# Substitutions in an antibody Fv modelled against an anti-sigma factor antagonist

The target is an anti-sigma factor antagonist from Actinomycetes.

Target (residues cited without a prefix): MSETTERPLRPGGLAIRSGAVGSLVLVRLSGALDLATADDLADVLDTQLRTGRDIVLDCTGLDFMAVVGMSLMLGTHRAARAKGRRLIVVTGGNRAVLRPLSVTRVDVLLHLAASIDDACAELSGLAPGSRG

Starting Fv (heavy chain H: and light chain L:, each numbered sequentially): VH: EVQLQQSGPELVQPGASVKISCKTSGYSYTIPYIHWVKQSHGKSLEWIGGIYIDTGATSYKQSFKDKATLTVDKSSSTAYMELNSLTSEDSAVYYCATTNMDYWGQGTLVTVSA VL: DILLTQSPAILSVSPGERVSFSCRASQSVLPLFHWFQQRINGSPRLLIEYVSFSESGIPSRFSGSGSGTDFTLTINSVESEDIADYYCQQSIPTVLTFGSGTKLEIK

Predicted starting complex, target first:
């Protein structure tokens, strides 16, 4: 028992916080999005897709993102569009997210935003200046 | 860990200008935008404007457009706010804050002597 | 400007009591609504963002809720360290505004 409790905490693991905020849902991530954690996120995103709300996925708290995470983002993007809804991925300046998206060119296939405020304002029709 | 370090307190005469600095450090991601906020003694917080660190693009609350000028030195990751034509109404603590306002500077007290 | 009306200006409660702070917006700002704490001589501290998301390190006794234009910050069981001013804020880009604040006092 003490031998197994001294196993160092692995870098990684994924914390997911989600909730409806007005007419959309905010899903906030911290930690590592990889093969070991992607199913947890997939379950949350599938649940939110069934609600018919637009989704803001906050990736600013990720310290690592593997290819499976990008595949999940693309799959969710397509599923939302099929229901007339949108997924906006918030990256901020997080290089752990931006670099893999850029290298694979997945960034041009997704709707990215610099901040949650920008994403939410766009989805809610609250963006100043750019709307008139 | 993100830190915003502001310049020290200022005591100035009416009609003068003052320039306040906000040096950012300790971030594991690029901070895209810095806000500036005014707080007069015993009063609420008032958003002044903000600036994108990478581009220097600014936005201002309308009432501060002729009062404040925001600039940035990208090489030192330092944002600046200059206040011009100071009056006693400009006496306040001025804060800088990160994009999400989850990190704030310690504040800079500006006192305009009567 | 989007007006945020906080009431009352002062809340005075005993330790361990439940307290709620009220803020009303003059128009829809959902979900761009947040709560800040400011202790005497301190900088503002983000407590709750996007109506109900607690910041890292915020004690679980703090919670936020809201619908329409009416928003509430709740402290489940007030502690002496909670003596502070509390501000609501809306963050619609380029037109951010704060409420006038509610002072929490402990009897």

All structures and binding effects described here are computational predictions, not measurements.

## Variant 1: L:L32V

Shortening this CDR-L1 side chain with L:L32V is predicted to weaken binding greatly. In the starting design, L:Leu32 lies against Asp117, Cys120 and Ala121 on a target helix. Valine may reach this surface less well in the starting arrangement, but the variant cannot be placed reliably enough to tell. The starting design remains the parent.

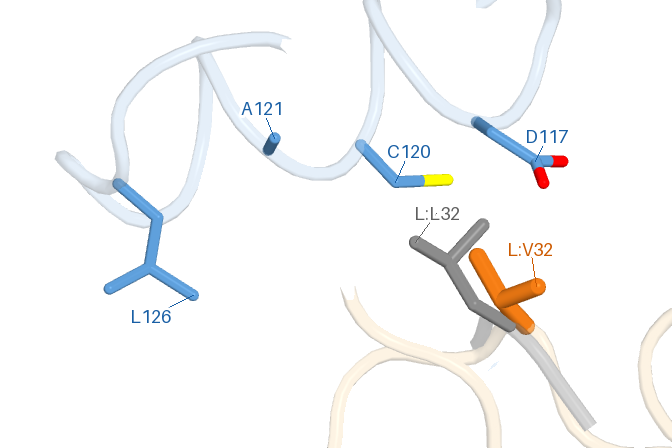
L:L32V beside Asp117, Cys120, Ala121 and Leu126, with the old side chain in gray, the new one in orange and target residues in blue. Dashes in these pictures mark polar contacts in a single prediction; the discussion ignores those that don't recur across predictions.

## Variant 2: L:S52I/L:S91T

With L:S52I in CDR-L2 and L:S91T in CDR-L3, computed binding goes up, and this variant becomes the parent. L:Ser52 has no consistent partner, whereas isoleucine meets Ser2, Thr4, Gly19 and Val21. L:Thr91 keeps the serine's hydrogen bond to Asp117 and adds contact with Arg131.

The Fv also shifts on the target. Arg131 gains contact with H:His35 and hydrogen bonds with H:Asn100 and L:His34, while L:Leu32 leaves Ala121. Added nonpolar contact at L:Ile52 plausibly helps, although neither substitution is tested alone.

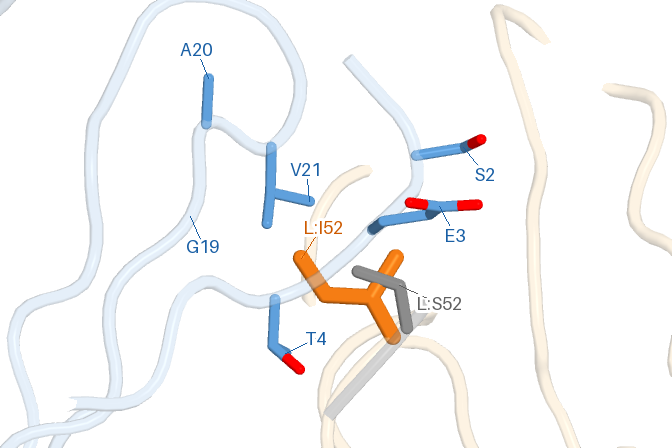
L:S52I with Ser2, Thr4, Gly19 and Val21.

## Variant 3: L:I52W/L:S54F

The CDR-L2 pair L:I52W/L:S54F scores far below the parent and is discarded. In the parent, L:Ile52 sits against the target's N-terminal segment and a strand, and L:Ser54 makes a backbone hydrogen bond with Arg17. Two bulky rings may crowd this area, but the variant yields no dependable arrangement to confirm it.

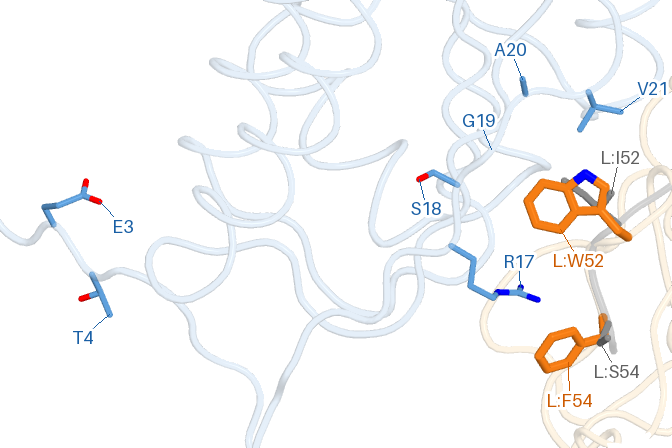
L:I52W/L:S54F near Thr4, Arg17, Gly19 and Val21.

## Variant 4: H:T99E/L:Y50D

The calculation strongly disfavors H:T99E/L:Y50D, so the parent is kept. H:Thr99 in CDR-H3 only grazes Arg131 and Gly132. L:Tyr50 in CDR-L2 rests against Leu26, Arg28, Ile116 and Asp117, and hydrogen bonds to the last. The variant's placement is uncertain, but aspartate removes the ring and could put a negative charge beside Asp117. The glutamate may also contribute.

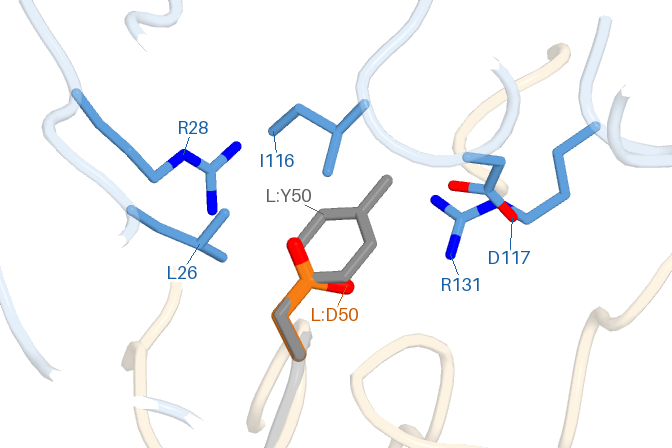
L:Y50D overlaid on the parent's pose, with Leu26, Arg28, Ile116, Asp117 and Arg131.

## Variant 5: L:L32V

In a parent that now carries L:Ile52 and L:Thr91, L:L32V is predicted to strengthen binding and is carried forward. Valine retains the leucine's contacts with Asp117 and Cys120. Elsewhere, L:Leu30 gains Ala121 and Leu126, and H:Tyr52 gains Arg131. H:His35 and H:Asn100 release Arg131, and H:Tyr29 leaves Asn94.

The contrast with variant 1 suggests that the preferred side chain depends on how the Fv sits. After the shift in variant 2, leucine no longer reaches Ala121, so shortening it may cost little and let neighboring residues settle.

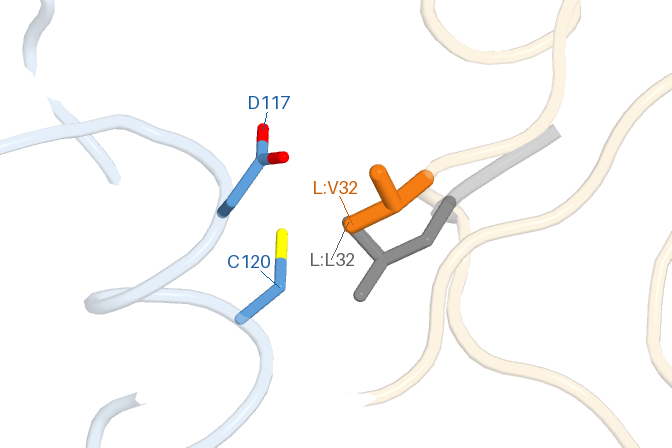
L:L32V with Asp117 and Cys120.

## Variant 6: H:T99S/L:I92L

Computed binding is essentially unchanged by H:T99S/L:I92L, and the pair is not adopted. H:Thr99 and the CDR-L3 residue L:Ile92 only brush Arg131 and Leu126, respectively, and their replacements have no stable partners. H:Tyr52 loses Arg131 and Gly132, and L:Leu30 loses Ala121, suggesting that these contacts are dispensable here.

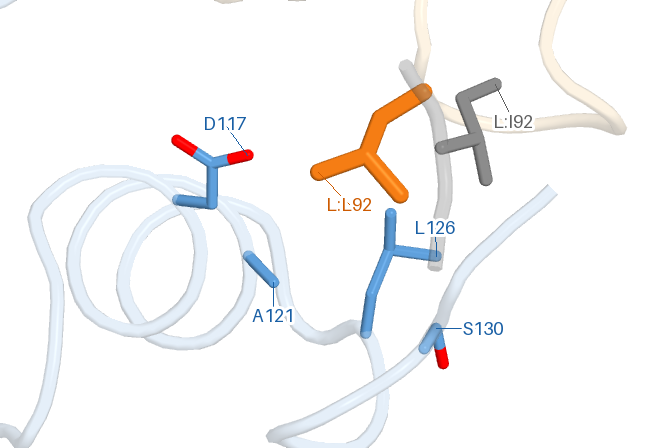
L:I92L with Asp117, Ala121, Leu126 and Ser130.

## Variant 7: L:I92L/L:P93L

Combining L:I92L and L:P93L in CDR-L3 sends computed binding sharply down, and the parent stands. L:Leu92 engages Ala121 and Leu126, but L:Leu93 trades the proline's contacts with Ala121 and Gly129 for glancing ones with Leu126 and Arg131. The Fv moves, gaining contacts through L:Thr91 and L:Thr94 while losing others through L:Leu30 and H:Tyr52. Proline restricts the backbone, so its removal may alter the loop's shape.

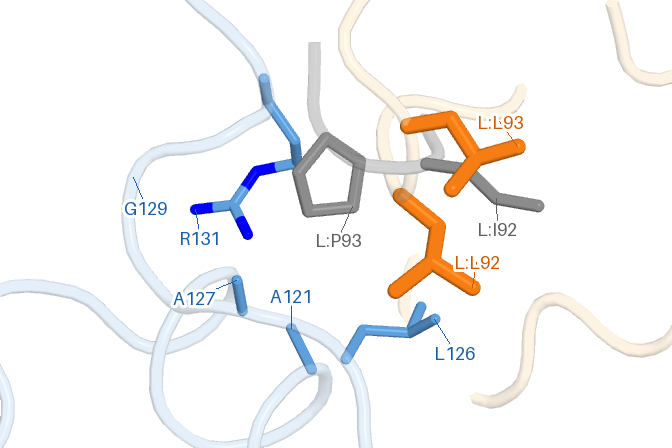
L:I92L/L:P93L with Ala121, Leu126, Gly129 and Arg131.

## Variant 8: L:P93L

On its own, L:P93L scores far below the parent and is dropped. Leucine contacts Leu126 instead of Ala121 and Gly129. A hydrogen bond from L:Thr91 to Asp117 and firmer contact between L:Ile92 and Leu126 do not compensate. The losses elsewhere match those tolerated in variant 6, which points to the proline's own fit or rigidity as the important feature.

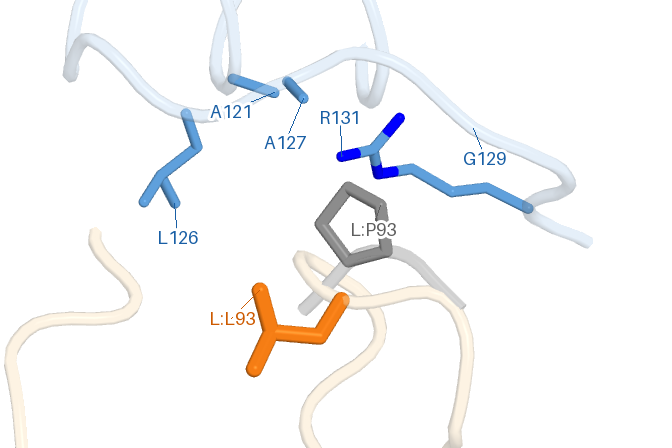
L:P93L with Ala121, Leu126, Gly129 and Arg131.

## Variant 9: L:Y50F/L:S54K

L:Y50F/L:S54K is predicted to weaken binding substantially and is not retained. Phenylalanine preserves the ring contacts with Leu26, Arg28 and Ile116 but lacks the hydroxyl for bonding to Asp117. L:Lys54 keeps the backbone hydrogen bond with Arg17 while bringing a positive charge near that arginine. The missing hydroxyl, charge repulsion or both could be responsible.

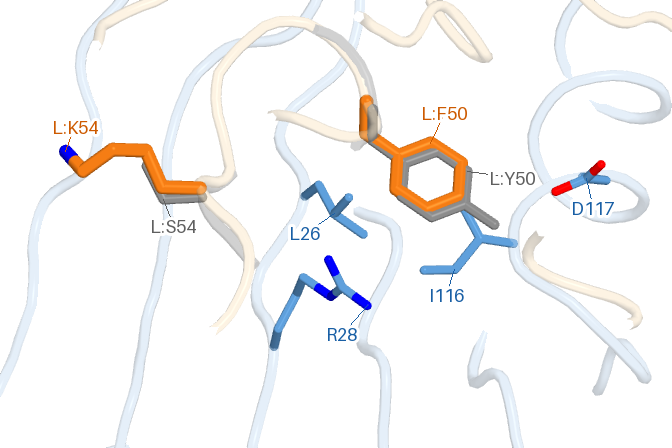
L:Y50F/L:S54K with Leu26, Arg28, Ile116 and Asp117.

## Variant 10: H:Y33F/L:F53Y

The aromatic exchanges H:Y33F/L:F53Y are heavily disfavored by the calculation, leaving the parent in place. H:Tyr33 in CDR-H1 has no persistent target contact, whereas L:Phe53 in CDR-L2 nestles among Thr4, Arg17, Ser18, Leu26 and Arg28. An added hydroxyl may fit poorly there. However, no reliable complex emerges, and an indirect effect of H:Y33F remains possible.

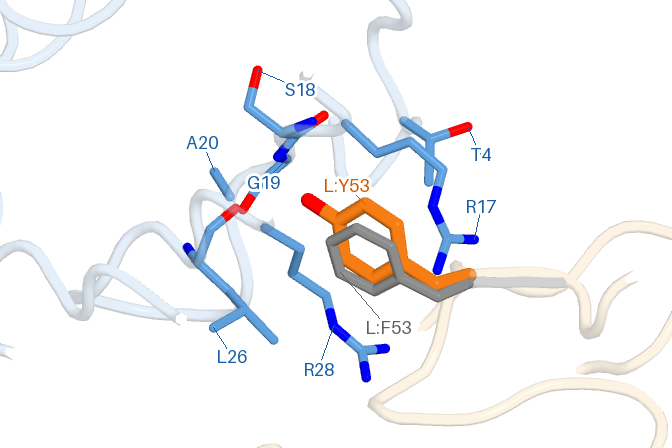
L:F53Y overlaid on the parent's pose, with Thr4, Arg17, Ser18, Leu26 and Arg28.

## Variant 11: H:T99S

H:T99S alone scores level with the parent, which is kept. Removing the methyl group ends a marginal contact with Arg131, while H:Tyr52 loses Gly132 and L:Pro93 loses Gly129. These particular contacts with the target's C-terminal tail appear to contribute little.

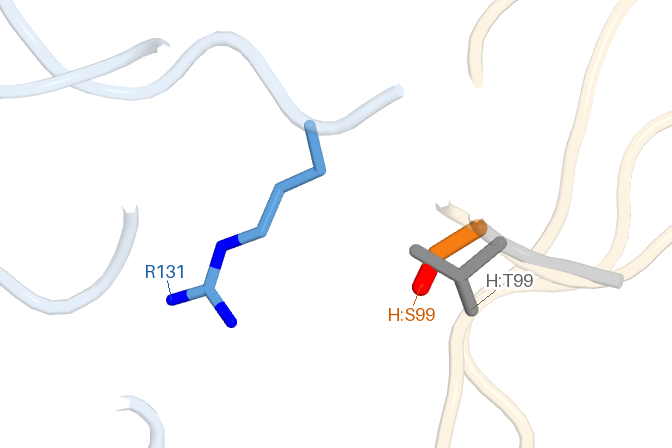
H:T99S with Arg131.

## Variant 12: L:F33L

With L:F33L in CDR-L1, computed binding falls steeply, and the substitution is set aside. Neither side chain consistently touches the target, so direct contacts do not explain the result. L:Leu30 loses Ala121 and Leu126 and H:Tyr52 loses Arg131, while L:Thr91 and L:Ile92 gain contacts. The phenylalanine may support the loop from within the Fv.

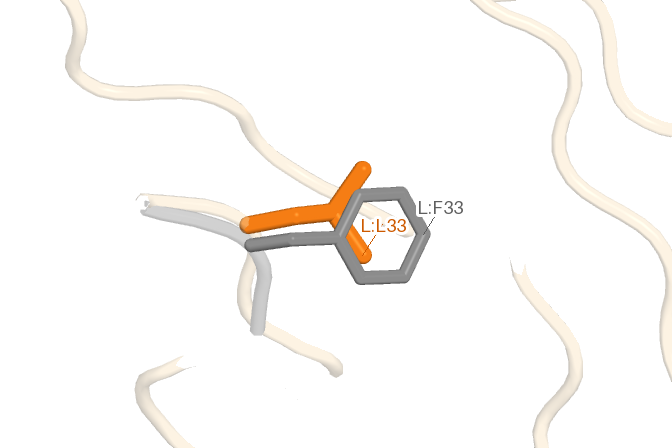
L:F33L, with no target residue near enough to be shown.

## Variant 13: L:F53L

L:F53L is predicted to weaken binding severely, so the parent is unchanged. The phenylalanine spans Thr4 and the strand residues Arg17, Ser18, Leu26 and Arg28, while the leucine variant has no well-defined placement. A smaller, branched side chain probably cannot reproduce the flat ring's fit on this surface.

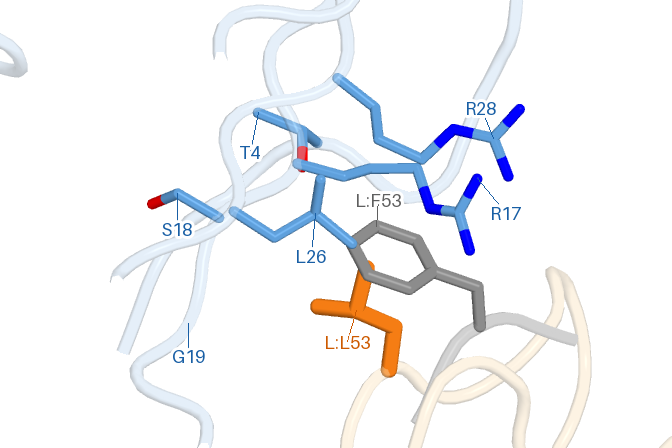
L:F53L with Thr4, Arg17, Ser18, Leu26 and Arg28.

## Variant 14: L:F53W/L:T91K

L:F53W/L:T91K scores far below the parent and is rejected. Tryptophan keeps the phenylalanine's partners and adds Gly19 and Val21, and lysine turns a faint contact with Asp117 into a salt bridge. The losses at Gly129 and Gly132 match those tolerated in variant 11, so the contacts do not explain the drop. Strain from either larger side chain, or the cost of burying a charge, might outweigh the gains.

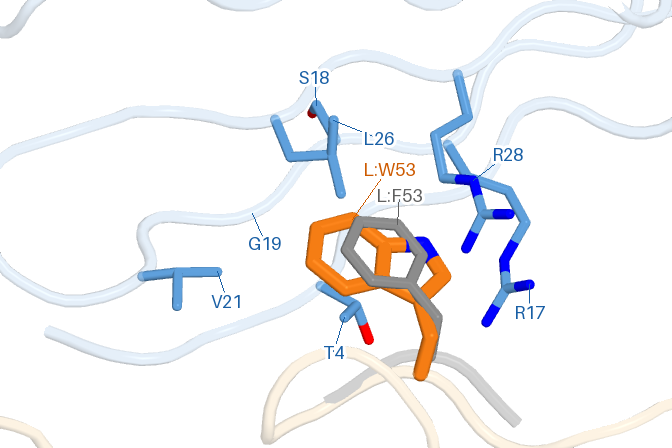
L:F53W with Thr4, Arg17, Gly19, Val21, Leu26 and Arg28.

## Final design: L:L32V/L:S52I/L:S91T

Variant 5 is the best design overall, with predicted binding far stronger than at the start and a confidently modelled interface.

Final Fv: VH: EVQLQQSGPELVQPGASVKISCKTSGYSYTIPYIHWVKQSHGKSLEWIGGIYIDTGATSYKQSFKDKATLTVDKSSSTAYMELNSLTSEDSAVYYCATTNMDYWGQGTLVTVSA VL: DILLTQSPAILSVSPGERVSFSCRASQSVLPVFHWFQQRINGSPRLLIEYVIFSESGIPSRFSGSGSGTDFTLTINSVESEDIADYYCQQTIPTVLTFGSGTKLEIK

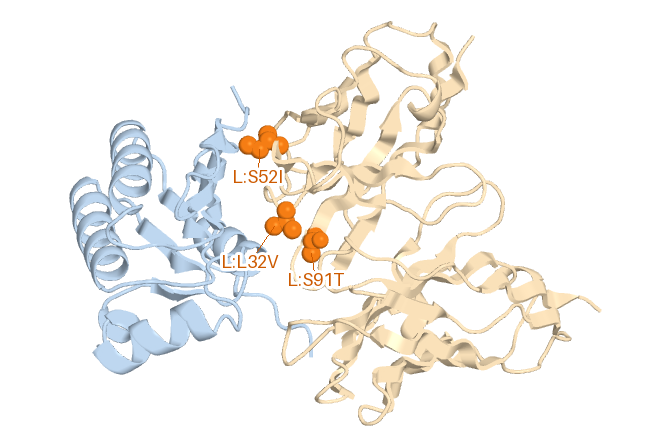
The final complex, with the target in pale blue, the Fv in pale orange and the L:L32V/L:S52I/L:S91T side chains as orange spheres.

The predictions favor an interface led by the light chain. Along the target's strands and N-terminal segment, they favor a medium-sized hydrophobic side chain at L:Ile52 and an unsubstituted ring at L:Phe53. L:Tyr50 supplies both a ring and a hydrogen bond to Asp117, the framework residue L:Glu49 forms a salt bridge with Arg28, and L:Ser54 makes a backbone hydrogen bond with Arg17. Against the helix, they favor rigid L:Pro93 and compact L:Val32, the latter only in the background carrying L:Ile52 and L:Thr91.

The calculation disfavors leucine in place of L:Phe33, L:Phe53 or L:Pro93. Paired substitutions also argue, less specifically, against extra bulk or new charges in CDR-L2 and at L:Thr91. Additional contacts, even a salt bridge, do not by themselves ensure stronger predicted binding.